# Shaping a nanobody against a helix-turn-helix protein

The starting design is a 123-residue nanobody that rests all three of its CDR loops on a mostly helical surface of its target, a helix-turn-helix protein from Flavobacteriaceae. Every verdict on binding here, like every structure, is computed rather than measured.

Target sequence: MKVYSREELDLLAIQVGCILRLNRLRLNLSQEDLAQQLGINSTKIGRIERAEHICAWNQLLQLWQKLGIDNSKLFLLKEKSQLLSIISQSYKLEKRLNQDKKDYYSFLTKIVETKYKDL

Starting nanobody: QVQLQESGGGLVQPGGSLRLSCAASGDLSLSNLVGWYRQAPGHQRELVAVKRYGAPAKYTESVKGRFTISRDNARKMVYLQMNSLKPEDTAVYYCNARRSPTDYYDDDKYNYWGQGTQVTVSS

In silico complex, binder last:
Amino acid sequence: MKVYSREELDLLAIQVGCILRLNRLRLNLSQEDLAQQLGINSTKIGRIERAEHICAWNQLLQLWQKLGIDNSKLFLLKEKSQLLSIISQSYKLEKRLNQDKKDYYSFLTKIVETKYKDL
Amino acid sequence: QVQLQESGGGLVQPGGSLRLSCAASGDLSLSNLVGWYRQAPGHQRELVAVKRYGAPAKYTESVKGRFTISRDNARKMVYLQMNSLKPEDTAVYYCNARRSPTDYYDDDKYNYWGQGTQVTVSS
């Protein structure tokens, strides 16, 4: 059994948020739209996508069910190129990029690259 | 490792303005969260302002509308613009940066603090 390091657990948390974001954007839903559909606060969606807080596994499943995502490999860390591709696809789907969002995607790409390099 | 050094503090009259600067020794763009805290004598250090990528800046209630946090990654700088200063703003101001994308871990390894700069507001 693979024992994930702290850096790999950080990457897994990032991965979960990135998959959620990509699939939300593919459905043309804002964070507020998704939050309204689930009866929760839109700030919570943003925090989950940015991997800021621990997301309870049953809440994560509820979100993935709402978004139609297959969660059978929920805890399998992807390859670097796969995760970077997910991030890039989300960037291309963002319709109103301000500088703060551009800085976020730049930071996200850099931190993912750094964490995989240190594995 | 990031080292942080504040500057721009000083003595100012009530109603005046100051701009605090915080210089980082490393790649600031890897710090998704930057912030300013302050500590007056006899008080606990309190949050003043914090900014995380992708989220709006947050301010303690007493400074909303008067203070603005900003950053310049190219120059490796964090700023706090302080307007309409009041005597109760008198404190040592500390710059903070965090390199972890998550808040899961309760550790100081990814939190970096400056040494502080004194701001004094008095007539």

Numbering runs sequentially along each chain, without an antibody scheme. Target residues are always marked as such, and all others are the binder's.

CDR1 meets target F107 and K110. In CDR2, K51 and R52 form salt bridges with target D100 and E52 respectively, while Y53 lies against target D103, Y104 and F107. CDR3 spans a hydrophobic patch around target I111, the loop from target A51 to I54, and the helix carrying target R6 and D10.

## 1. R99L+D103P

Can R99L+D103P be regarded as beneficial for engaging the target? No, it is predicted to be inconsequential.

Leucine at 99 only grazes target F107 and I111, as arginine does. Proline at 103 removes a negative charge near target E52 but gives up a backbone hydrogen bond to it, and the two effects may offset each other. The starting design remains the running best.

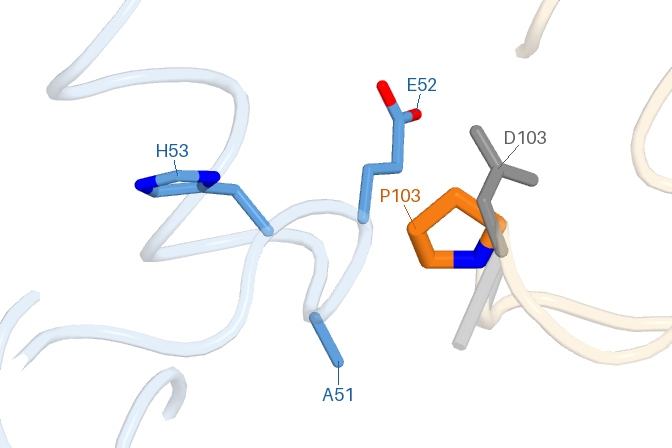
D103P beside target A51, E52 and H53, with the old side chain gray, the new one orange and the target's residues blue. Here and below, any dashes link polar atoms that lie close in one sampled model; some don't hold up in repeat predictions, and the text doesn't count them.

## 2. Y53F+R99L+Y104L

Does Y53F+R99L+Y104L weaken the interaction? Yes, the modelled interaction weakens, and the variant is dropped.

F53 keeps the tyrosine's packing partners, and L99 stays marginal. L104 still meets target A13 and I54 but loses both packing and a hydrogen bond with target H53. Elsewhere, G54 loses its backbone hydrogen bond to target R50. These losses may add up, though no single substitution can be blamed.

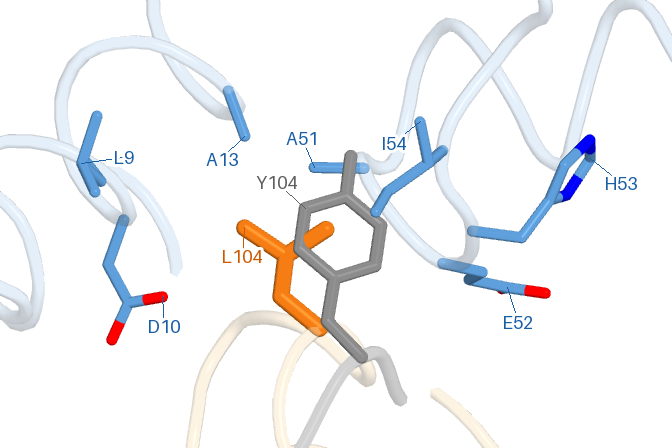
Y104L near target A13, H53 and I54.

## 3. D27S+R52Y

Does D27S+R52Y tend to improve or spoil binding? In the prediction it tends to spoil it, so neither substitution is kept.

D27 has only a glancing contact with target K110 to lose. Tyrosine at 52 still leans on target E52, but a neutral ring cannot form arginine's salt bridge. That may contribute, along with lost hydrogen bonds from S29 to target K110 and from G54 to target R50.

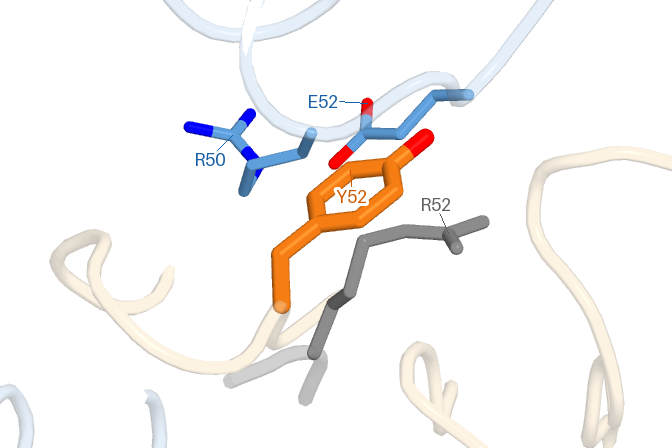
R52Y beside target R50 and E52.

## 4. P101Y+Y104L

Suppose P101Y+Y104L is introduced: what happens to binding? It is predicted to improve, and this variant becomes the running best.

Y101 keeps proline's contacts with target I14, I111 and K115 while leaving target F107. R99, previously on the fringe, now settles against target F107 and I111. L104 retains only target I54, and D107 loses its salt bridge to target R6. A better fit of CDR3 over the hydrophobic patch plausibly outweighs those losses.

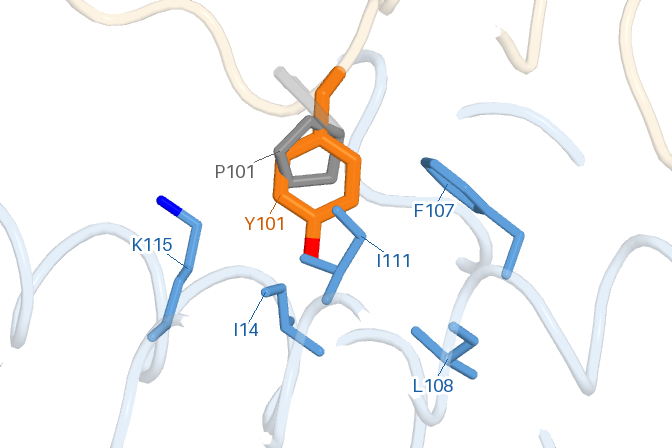
P101Y among target I14, F107, I111 and K115.

## 5. S29Y+Y105W

Is S29Y+Y105W an improvement or a regression over the running best? A predicted improvement, and both substitutions carry forward.

Position 29 trades serine's hydrogen bond to target K110 for a ring lying across target S106, F107 and K110. At 105, where tyrosine rests only on target R6, tryptophan also reaches target L9 and D10, hydrogen bonding to the latter. Both larger side chains cover more helix surface, and either or both could explain the gain.

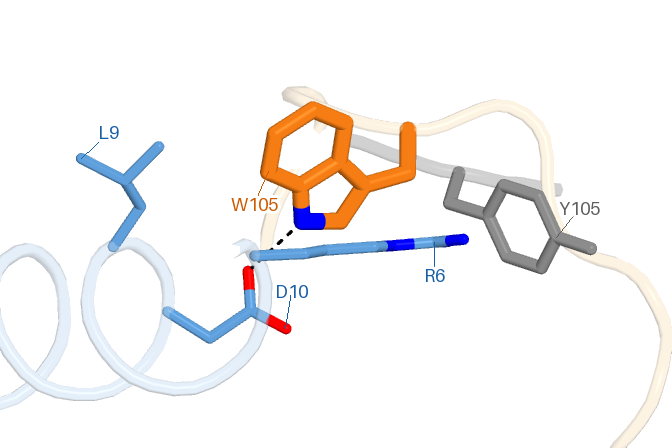
Y105W alongside target R6, L9 and D10.

## 6. Y53F+R99L

Is it correct that Y53F+R99L outperforms the running best? No, its predicted binding is far worse, and it is discarded.

F53 preserves the ring's packing, although a backbone hydrogen bond to target R50 disappears. Unlike in trial 1, R99 now has real contacts to lose, and leucine holds neither target F107 nor I111. Y29 also slips off target S106 and F107, which suggests that the contacts along this helix depend on one another.

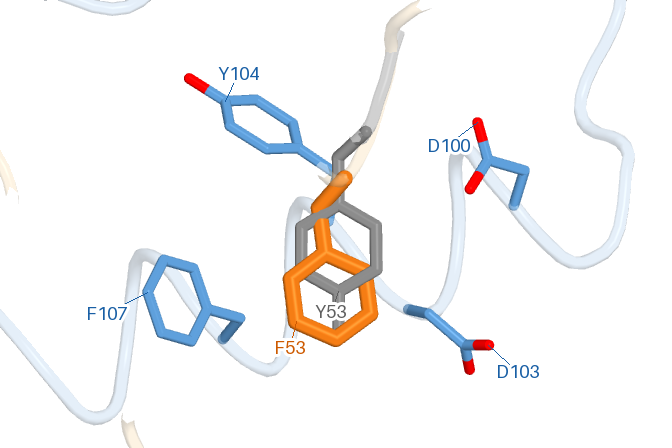
Y53F near target D100, D103, Y104 and F107.

## 7. K51I+A55Q

Can K51I+A55Q be considered beneficial? No, it is predicted to be strongly detrimental, and the running best stands.

Isoleucine cannot reproduce K51's salt bridge to target D100, and glutamine adds bulk where A55 just brushes target R50 and D100. Either could unsettle CDR2, but the variant cannot be placed reliably on the target, so its contacts are unknown.

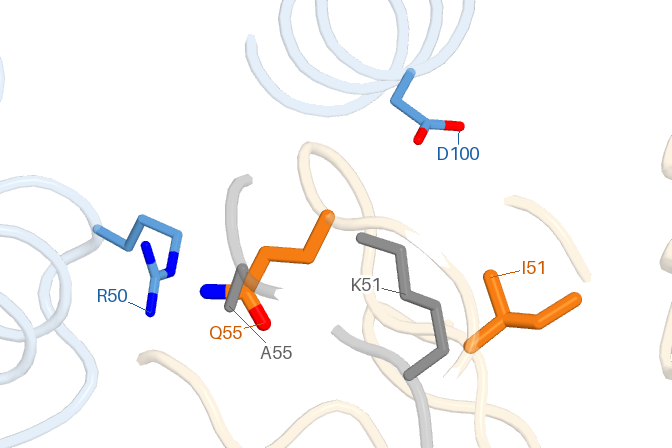
K51I+A55Q with target R50 and D100.

## 8. G54L+D103P+L104M

Does G54L+D103P+L104M weaken the interaction? No, the modelled interaction tightens, making this the new running best.

Glycine at 54 offers only backbone hydrogen bonds. Leucine keeps the one to target D100, loses the one to target R50, and nestles among target R50, D100, K101 and Y104. The carbon stems of arginine and lysine make reasonable neighbours for a hydrophobic side chain.

P103 rests on target H53 and I54, which aspartate only skims, while M104 keeps leucine's contact with target I54. The added packing at 54 and 103 is the likely benefit, though the shares cannot be separated.

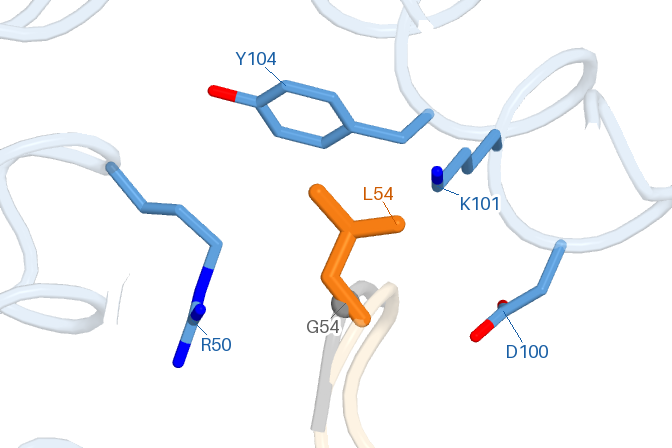
G54L among target R50, D100, K101 and Y104.

## 9. Y53H+Y101K

Does Y53H+Y101K tend to improve or spoil binding? It is predicted to spoil it badly, and is not kept.

Histidine at 53 gains a hydrogen bond to target D100 but loses target F107. Lysine at 101 gives up tyrosine's hold on target I111 and K115, perhaps because a positive charge is unwelcome beside another lysine. The whole pose shifts, bringing R52 near target R50 and R99 near target K115, both like-charge pairings.

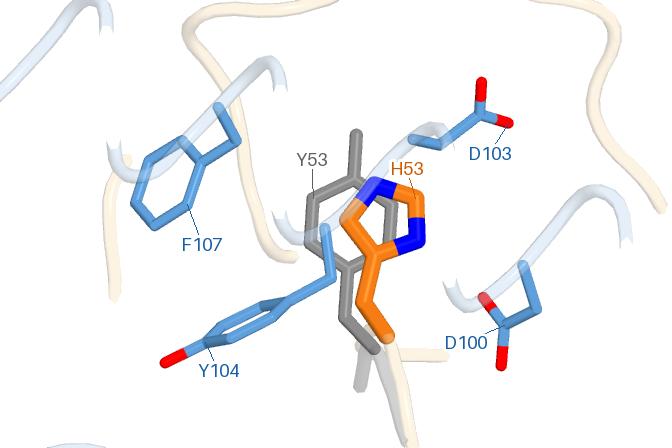
Y53H near target D100, D103, Y104 and F107.

## 10. R52T+R99M

What happens to binding if R52T+R99M is introduced? It is expected to weaken, so both arginines stay.

Threonine at 52 loses the salt bridge to target E52 and puts no lasting contact in its place. Methionine at 99 only grazes target I111, whereas arginine covers target F107 and I111. Hydrophobicity alone apparently cannot replace arginine's reach and flat tip.

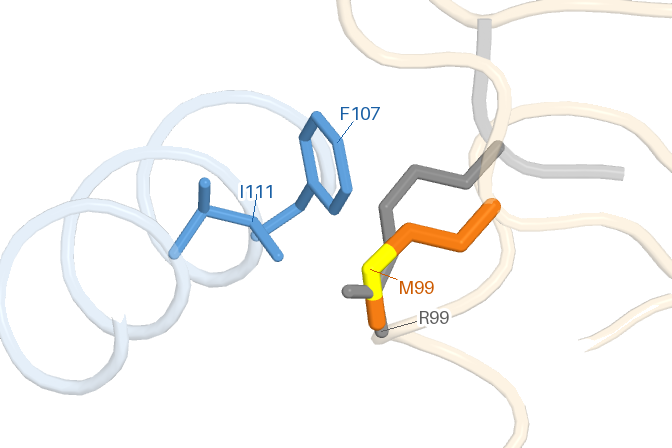
R99M beside target F107 and I111.

## 11. R52F+L54I+Y101L

Is R52F+L54I+Y101L an improvement or a regression? Neither: predicted binding is on par, and the running best is unchanged.

F52 replaces the salt bridge with packing against target E52, so that charge pair seems dispensable here. Isoleucine at 54 keeps most of leucine's contacts. L101 moves from target I111 and K115 to target A51 and F107, exchanging one set of contacts for another.

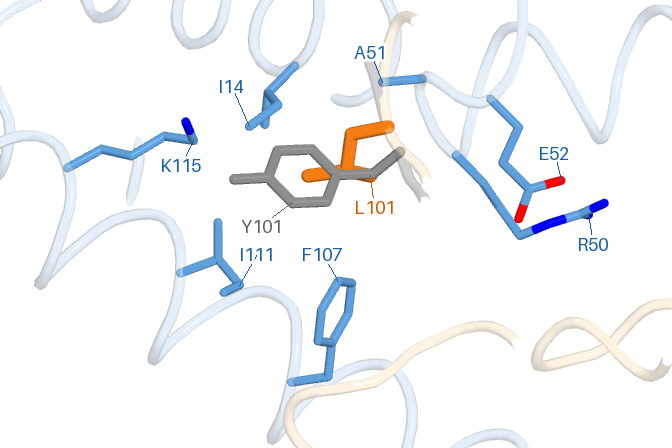
Y101L among target A51, F107, I111 and K115.

## 12. Y53F+R99S

Is it correct that Y53F+R99S outperforms the running best? No, it underperforms in the prediction and is set aside.

F53 again keeps the ring's partners, while the short serine loses target F107 and I111. As in trial 6, Y29 comes away from target S106 and F107. The contacts point toward the loss of R99, but Y53F is never tested alone, so the hydroxyl may matter too.

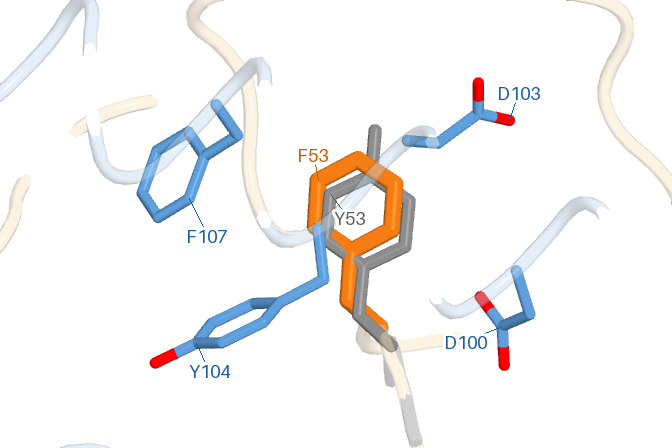
Y53F with target D100, D103, Y104 and F107.

## 13. Y29F+K51R

Can Y29F+K51R be regarded as beneficial? No, its computed effect is negligible, and the running best stays.

Phenylalanine covers target S106, F107 and K110 just as tyrosine does, and arginine maintains the salt bridge to target D100. The useful features appear to be the ring at 29 and the positive charge at 51.

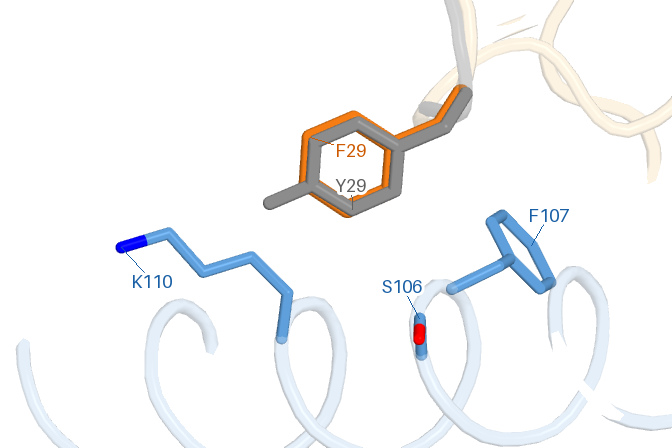
Y29F alongside target S106, F107 and K110.

## 14. L30D+Y53K

Does L30D+Y53K weaken the interaction? Yes, it is predicted to weaken it severely, and the pair is rejected.

In the running best, L30 lies against target K110, and Y53 against target D103, Y104 and F107. Both new charges could in principle find an opposite charge there, but probably at the cost of that packing. No dependable pose emerges to confirm this.

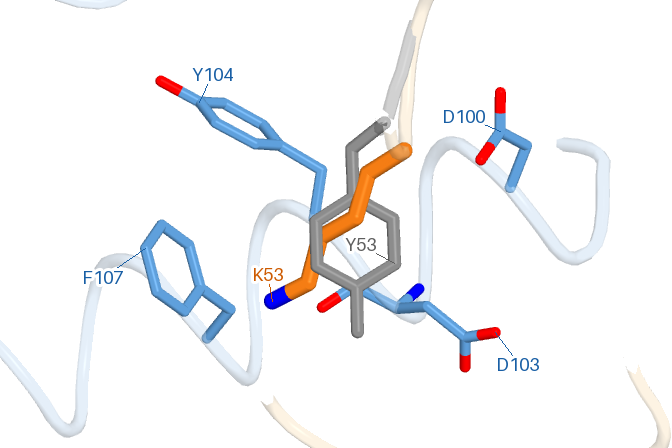
Y53K, with the variant laid onto the earlier design's pose, near target D100, D103, Y104 and F107.

## 15. N32I+S100N+W105M

Does N32I+S100N+W105M tend to improve or spoil binding? It spoils predicted binding by a wide margin and goes no further.

I32 still meets target F107, and position 100 remains peripheral. Methionine at 105 merely brushes target D10, giving up tryptophan's hydrogen bond and broad contact with target R6, L9 and D10. R99 also leaves target F107 and I111, so CDR3 seems to lose support in two places.

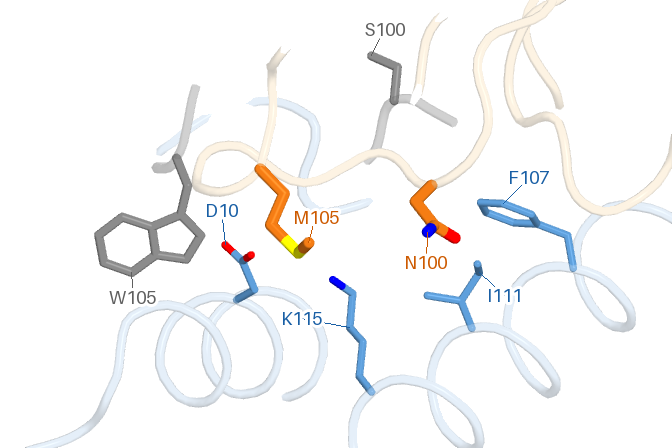
S100N+W105M, with the old binder laid onto the new pose, near target D10, F107, I111 and K115.

## 16. T102N+P103D

Suppose T102N+P103D is introduced: what happens to binding? Little change is predicted, so the running best is retained.

N102 trades threonine's backbone hydrogen bond and packing with target A51 for a hydrogen bond to target D10 and contact with target E52 and I54. Aspartate at 103 replaces proline's packing with hydrogen bonds to target E52, H53 and I54. This target loop appears to accept either arrangement.

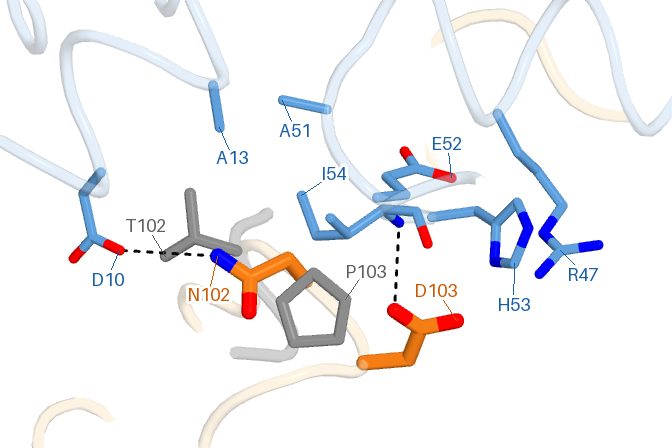
T102N+P103D near target D10, A51, E52, H53 and I54.

## What this target wants from a binder

The best design overall comes from trial 8. It carries S29Y+G54L+P101Y+D103P+Y104M+Y105W, has a confidently modelled interface, and is predicted to bind far better than the start.

Final nanobody: QVQLQESGGGLVQPGGSLRLSCAASGDLYLSNLVGWYRQAPGHQRELVAVKRYLAPAKYTESVKGRFTISRDNARKMVYLQMNSLKPEDTAVYYCNARRSYTPMWDDDKYNYWGQGTQVTVSS

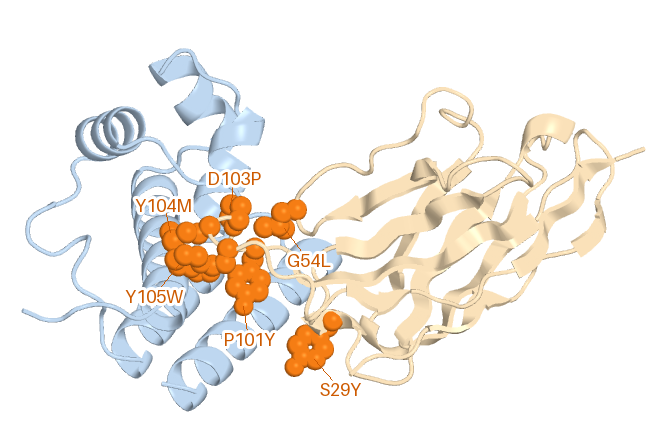
The final complex, with the target pale blue, the binder pale orange and the side chains that differ from the start as orange spheres.

The predictions favor broad coverage of the helix around target F107 and I111, using an aromatic ring at 29, tyrosine at 53 and arginine at 99. They also favor a positive charge at 51 facing target D100, a branched hydrophobic side chain at 54, and tryptophan at 105 against target R6, L9 and D10. Because substitutions always come in groups, each preference is an inference.

There is more freedom at 102 and 103, while 52 tolerates phenylalanine and 101 leucine in the combination tried. The predictions argue against introducing charges at 30, 53 or 101, removing the charge at 51, or shrinking R99 or W105 once they are seated on their helices.